Designing a minibinder against an Actinocorallia cysteine dioxygenase

A lone histidine stands out at this site on cysteine dioxygenase type I from Actinocorallia. It sits on a helix near two acidic residues, with a patch of leucines, valines and prolines alongside. The binder is a 71-residue minibinder with two helices. Every structure and outcome here is computed, with binding judged from predicted complexes and never measured.

Target sequence: MTLTTTEVGAPTLAERARLFAETSDEWLHRVRLDPQGRWYERIEGDEDYEVWIISWLPGQSTGFHDHGGSAGAFAVVLGELEEATLRAEQALSGGRVRHFGTHHIHDVRNVSAAPAVSVHVYSPPLSTMNRYDLTPEGELTVLKTESAEEW

Starting binder: MRSRSNLSSETLKGTLEFLERFLERAKTLLKRVEENDGDEEKLEELRASIREIKREYRRVKREYERRQRQQ

Here is the predicted structure of the unmutated complex.
């Protein structure tokens, strides 16, 4: 009973991501750009879910990672991002919502020439995250495990 | 130890263009709130954000120009 993310009538993660993306005028003024790495800020959350906003200068990326057992959804609010998994790469823009289950591994990247801004929803709130390296042979190996206390 | 900035001139230029558009959106929102709502706390919050965006724009512009002179 630890991870009930939806009650009858409660929004799904995808619906929450869409709502925040559609109301970005309420929070865009908070966004900053950081040349040393992605900028991010947690703008909402409780014991059931959390919401992060992230900015991405050209060339910034997450690297391959998972979500420590949390499910999630995200949308690109400004600019363009690319999501890569082991099997596919897909461009994201225009408020399109991506959602994923508890074991999803992906790399999200800004491969464009301009900054991007995205909104991300997780349930339960992130606690850990494994980071992976992709070998030349196409295999993922765990580089390290991060905890939420580091963020 | 020196401060590290890894932004290329192309990235700095793209950042300036982004901030210009972001500033335009923020100013448009401020104008709509002024015309329709009039809540002074909200208005000052938005004006403060616009000042911060302008400060960031000037900072990035100085770095961009500095890089251009070094080439």
């Amino acid at each position: 009973m630890t991870l009930t993310t939806t009650e009858v009538g409660a929004p799904t993660l995808a619906e929450r991501a869409r709502l925040f993306a559609e109301t970005s005028d309420e929070w865009l003024h908070r966004v900053r750009l950081d040349p040393q790495g992605r900028w991010y800020e947690r703008i909402e959350g409780d014991e059931d879910y959390e919401v992060w906003i992230i900015s991405w200068l050209p060339g910034q990326s997450t690297g391959f990672h998972d979500h420590g057992g949390s499910a999630g959804a995200f949308a690109v609010v400004l600019g363009e991002l690319e999501e890569a998994t082991l099997r596919a790469e897909q461009a994201l823009s225009g408020g399109r919502v991506r959602h994923f289950g508890t074991h999803h591994i992906h790399d999200v990247r800004n491969v464009s020439a301009a900054p991007a801004v995205s909104v991300h929803v997780y349930s339960p709130p992130l606690s850990t995250m494994n980071r992976y390296d992709l070998t030349p042979e196409g295999e993922l190996t765990v580089l390290k495990t991060e905890s939420a206390e580091e963020w | 130890m020196r401060s590290r900035s890894n932004l290329s001139s192309e990235t700095l230029k793209g950042t300036l263009e982004f901030l210009e558009r972001f500033l335009e959106r923020a100013k448009t929102l401020l104008k709509r709130v002024e015309e329709n709502d009039g809540d002074e706390e909200k208005l000052e919050e938005l004006r403060a954000s616009i000042r911060e965006i302008k400060r960031e724009y000037r900072r990035v512009k100085r770095e961009y120009e500095r890089r251009q002179r070094q080439q």

In the starting model, the binder's first helix lays T11 against target P58, F18 against target L33, L78 and P115, and F22 against target L28. Binder R25 and L29 both meet target D25. From the second helix, K42 forms a salt bridge with target E26, and S49 rests on the histidine, target H29. Each mutant is compared with the reference, meaning the best design so far, and replacements always use binder numbering.

With E56H in place, the binder is predicted to bind about as well as the start. The glutamate, on the second helix, only grazes target L33. The histidine packs against that leucine, and binder E52 settles against target R32. These added contacts bring no clear benefit, so the reference stays.

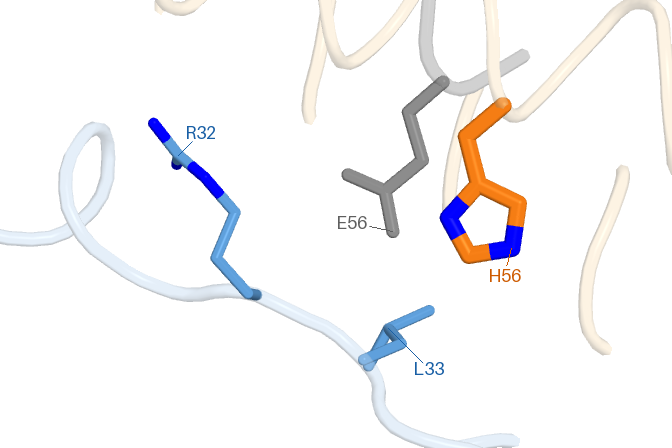
E56H beside target R32 and L33, with the old side chain in gray, the new one in orange and target residues in blue. Only one of the repeated predictions is pictured each time, with dashes for its possible hydrogen bonds; the description keeps to bonds found in a majority of the models.

The L19Q/R25E/E52W mutant is judged far worse in predicted binding, and it is dropped. In the reference, binder L19 and E52 lightly brush target L33 and R32 respectively, while binder R25 pairs with target D25. The mutant has no reliable placement from which to read new contacts. A glutamate facing an aspartate could turn attraction into repulsion, but the polar glutamine or bulky tryptophan could also be responsible.

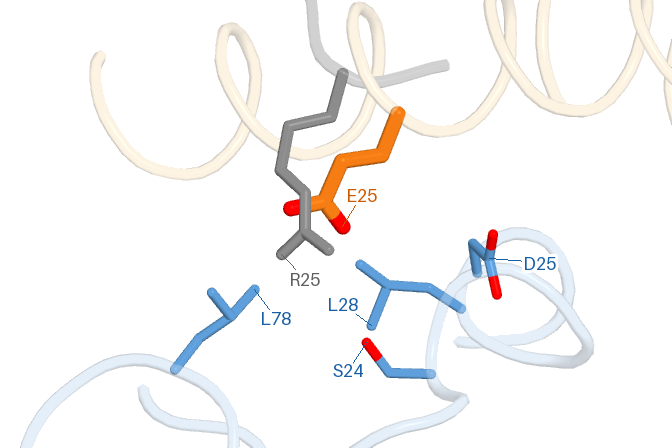
R25E with target S24, D25, L28 and L78.

Take K42R next, which improves predicted binding. Lysine and arginine both form a salt bridge from the second helix to target E26, so the contacts alone do not explain the gain. Arginine's broader charged group may offer more ways to meet the carboxylate. This mutant becomes the reference.

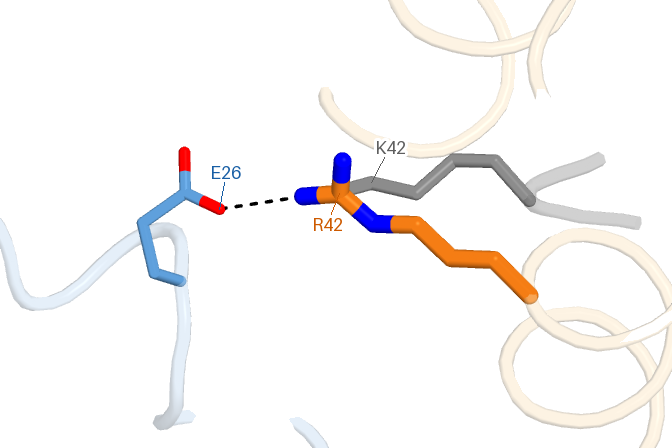
K42R with target E26.

The T11E mutant is predicted to bind far more tightly than the reference. Threonine, early in the first helix, reaches only target P58. Glutamate keeps that contact and adds target A113, on another loop. Binder L7 also comes to rest on P58, while binder E52 loses a salt bridge it had been making to target R32. The glutamate has no charged partner here, so a plausible reading is that its length lets it span the two loops and seat this end of the helix. T11E is carried forward.

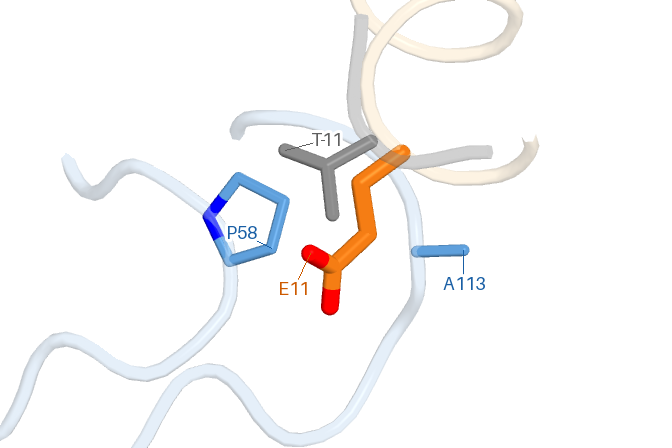
T11E with target P58 and A113.

For F22D, the predicted verdict is strongly unfavorable. The phenylalanine, midway along the first helix, lies against target L28, V31 and L78, and with aspartate the model cannot settle on a pose. The likely cause is that a large nonpolar ring gives way to a short charged group, which is costly to strip of water and gains little from leucine and valine. F22 stays.

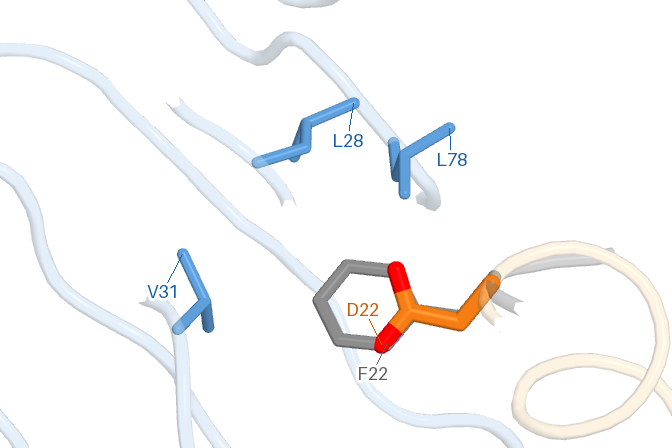
F22D laid onto the earlier design's pose, with target L28, V31 and L78.

According to the model, R25M/A26L/G38A probably raises affinity. On the first helix, binder R25 gives up a hydrogen bond to target S24 and its salt bridge to target D25, and the methionine packs against target L78. Binder A26 had no lasting contact, whereas leucine reaches target H29. Position 38, in the binder's connecting loop, stays clear of the target either way. Binder L29 also picks up target D25, and binder E45 leaves H29.

Added nonpolar packing may outweigh the lost polar contacts, though alanine could also help by stiffening the loop. No single replacement can take the credit, and all three enter the reference.

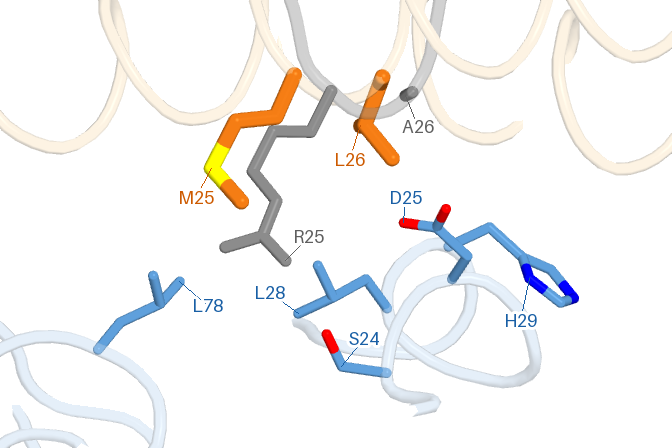
R25M and A26L with target S24, D25, L28, H29 and L78.

With S49A, the binder plausibly holds the target about as well as before. The serine packs on target H29 and hydrogen bonds to both that residue's backbone and target R32. Alanine keeps only the packing, while binder E45 gains a hydrogen bond to H29. Either the serine's bonds add little over bonding to water, or E45 compensates. The reference keeps serine.

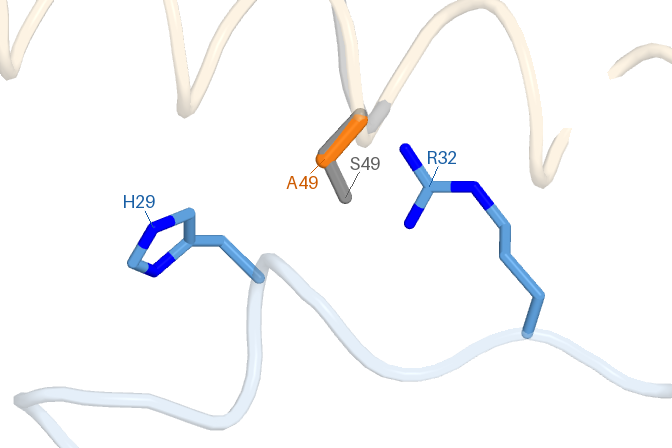
S49A with target H29 and R32.

The E17A mutant comes out level with the reference in predicted binding. Although position 17 is on the first helix next to binder F18, neither glutamate nor alanine makes a lasting target contact. That fits a side chain lying outside the interface, and the replacement is not kept.

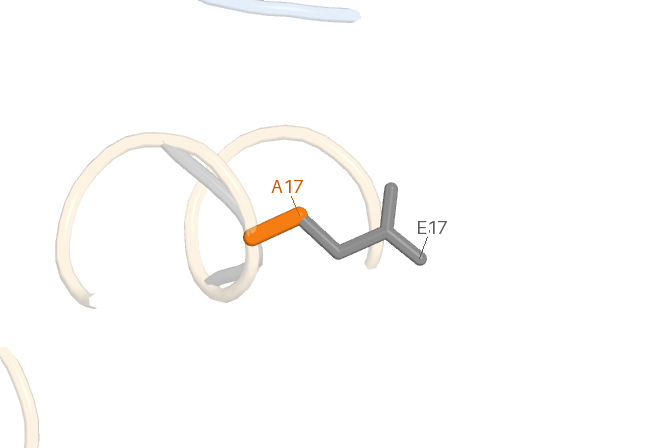
E17A, with no target residue close enough to draw.

Then there is A48S, which leaves predicted binding about where it was. Neither side chain at this second-helix position engages the target. Binder E52 regains its salt bridge to target R32 without an evident payoff, and the reference is unchanged.

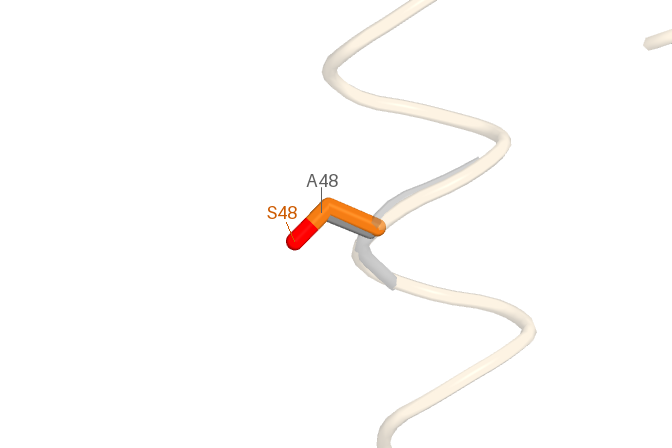
A48S, with no target residue near enough to show.

The complex with S3A/F18L/L26W is expected to be far weaker than the reference complex. Before the change, binder S3 in the N-terminal tail skims target P35 and Q36, F18 covers target L78, P115 and V117, and L26 leans on target H29. Afterwards no trustworthy pose emerges. Leucine may underfill the space at 18, or tryptophan may crowd the histidine, and this mutant cannot separate the possibilities. It is set aside.

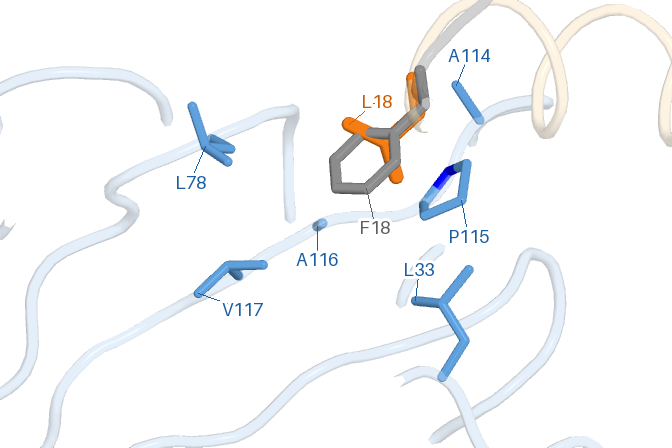
F18L laid onto the earlier design's pose, with target L33, L78, A114, P115, A116 and V117.

Looking at R42K, the predicted effect is neutral. This undoes an earlier replacement, but in the current reference the arginine hardly reaches target D25 and E26. Lysine packs against target H29, binder E45 hydrogen bonds to that histidine, and binder R2 touches target G59. Arginine's earlier advantage seems to have depended on the surrounding design. With nothing gained by reverting, R42 stays.

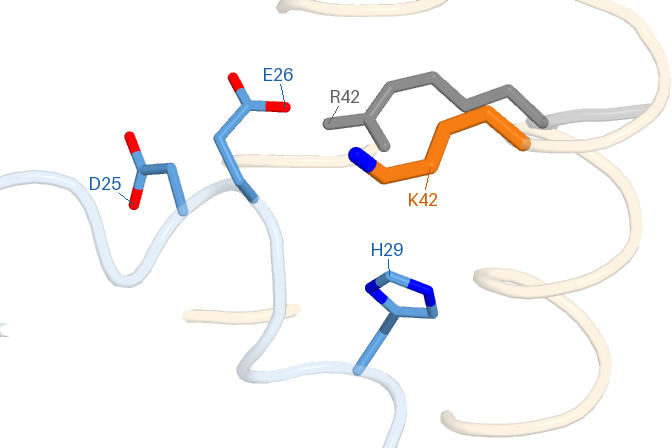
R42K with target D25, E26 and H29.

Per the model, F18I probably lowers affinity sharply. The ring's packing against target L78, P115 and V117 gives way to a complex that cannot be placed with confidence. This replacement comes alone, so it shows that being hydrophobic is not enough at 18. Isoleucine is shorter, branches near the backbone and lacks a flat face, so it presumably cannot cover the same patch. The reference keeps F18.

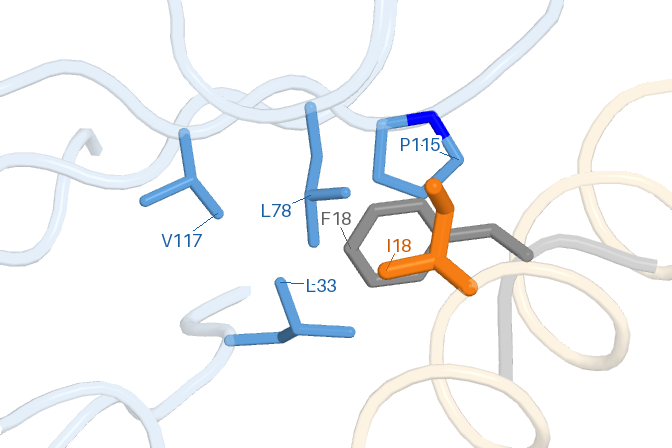
F18I with target L33, L78, P115 and V117.

With R4Y/E10H/F18Y in place, the binder is predicted to bind far worse. It takes up a different pose. Binder R4 had brushed target P35 and binder E10 had packed on target A113, but neither new side chain holds a contact. Tyrosine 18 lies against target A113, having left L78, P115 and V117. Its hydroxyl may be unwelcome in that nonpolar patch, although the other two replacements could also drive the shift. None is kept.

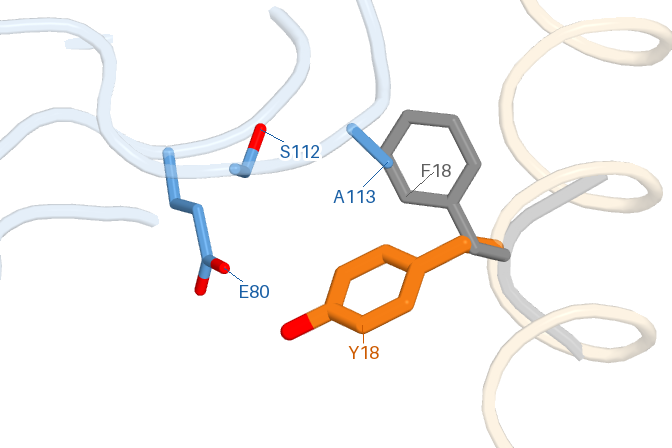
F18Y with target E80, S112 and A113, showing the old binder laid onto the new pose.

The L26Y mutant is rated far below the reference in predicted binding. Leucine packs against target H29, whereas tyrosine leaves the model without a dependable pose. Rings can stack well on histidine, but there may be too little room here, which would also fit the earlier mutant containing L26W. Leucine is retained.

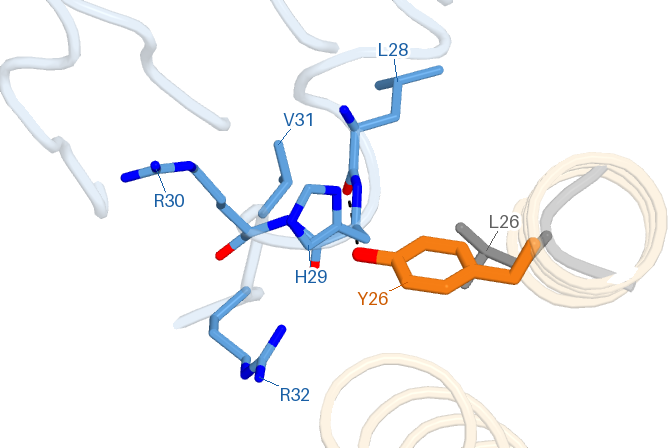
L26Y with target L28, H29, R30, V31 and R32.

Now consider R4Q/L26A/S49N, which badly hurts predicted binding. Binder position 4 only grazes target P35 either way. Alanine 26 loses the leucine's contact with target H29. Asparagine 49 keeps the packing and backbone hydrogen bond at H29 but lacks the bond to target R32. The first helix also changes partners: M25 moves from target L78 to L28, L29 moves from target D25 to H29, and F18 adds target L33.

Since S49A lost the R32 bond with little effect, the missing leucine or the asparagine's extra bulk seems the likelier cause. Neither is isolated, and the reference stands.

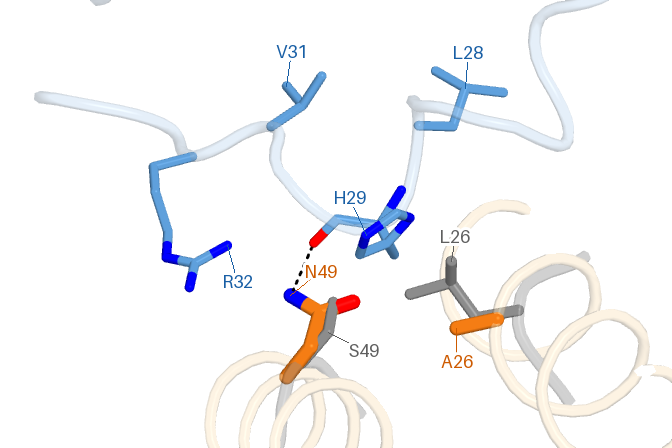
S49N and L26A with target L28, H29, V31 and R32.

The E11R mutant is modelled as binding far less tightly than the reference. Glutamate spans target P58 and A113, while arginine yields no convincing pose. Length alone therefore cannot explain what suits position 11. Arginine may be too large for the space between the loops, or its positive charge may be unsuitable, though the contacts reveal no charged partner to account for that. E11 stays.

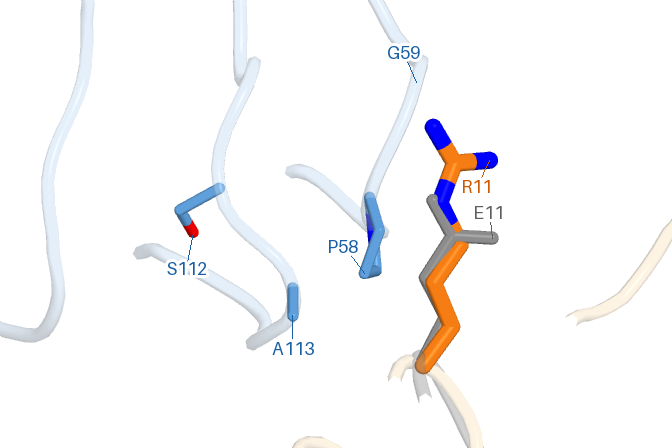
E11R with target P58, G59, S112 and A113.

For E52D, the predicted verdict is neutral. Glutamate on the second helix packs against target R32. The shorter aspartate keeps that contact and adds a salt bridge, and binder E45 hydrogen bonds to target H29. Once again, pairing with this arginine brings no clear gain, perhaps because water competes well for both charges. The replacement is not adopted.

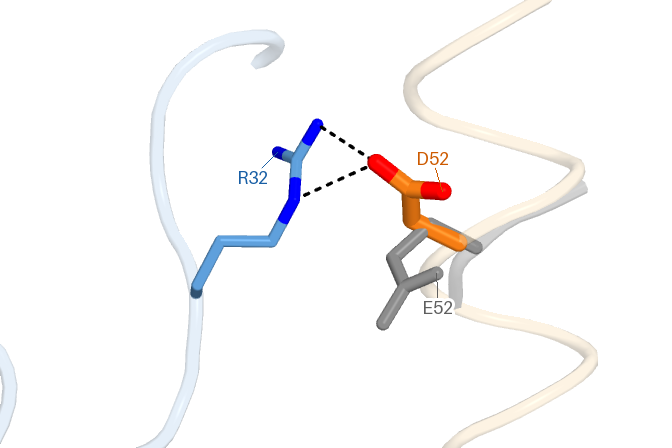
E52D with target R32.

The best design overall is thus the start plus T11E/R25M/A26L/G38A/K42R. It is predicted to bind far better than the starting binder, and its interface is modelled with confidence.

Final binder: MRSRSNLSSEELKGTLEFLERFLEMLKTLLKRVEENDADEERLEELRASIREIKREYRRVKREYERRQRQQ

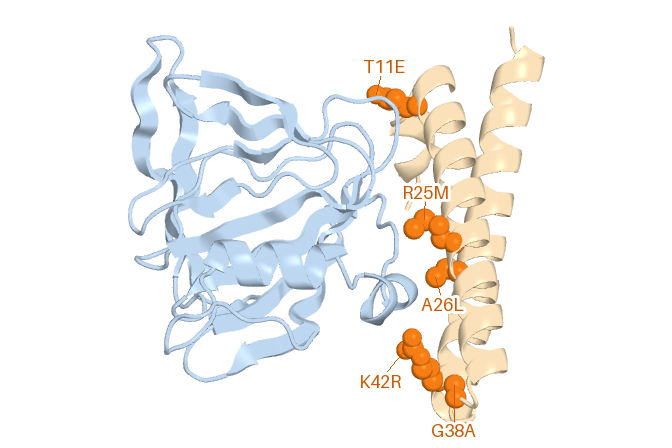
The whole final complex, with the target in pale blue, the binder in pale orange and side chains that differ from the start as orange spheres.

For this target, the predictions favor a first helix that carries most of the interface through closely fitted packing. They favor phenylalanine at binder 18, over target L78, P115 and V117, and at 22, against target L28 and V31. Glutamate at 11, spanning target P58 and A113, gives the largest predicted gain. Methionine at 25 on target L78 and leucine at 26 on target H29 are favored as part of a group, and either serine or alanine suits position 49 beside that histidine. Binder 17, 48, 52 and 56 tolerate the replacements tried, as does 42 in the improved design, and extra polar contacts to target R32 or H29 offer little predicted return.

The predictions argue against isoleucine at 18, aspartate at 22, tyrosine at 26 and arginine at 11. Leucine or tyrosine at 18, glutamate at 25, tryptophan or alanine at 26 and asparagine at 49 also deserve caution, though each fared poorly only in combination with other replacements.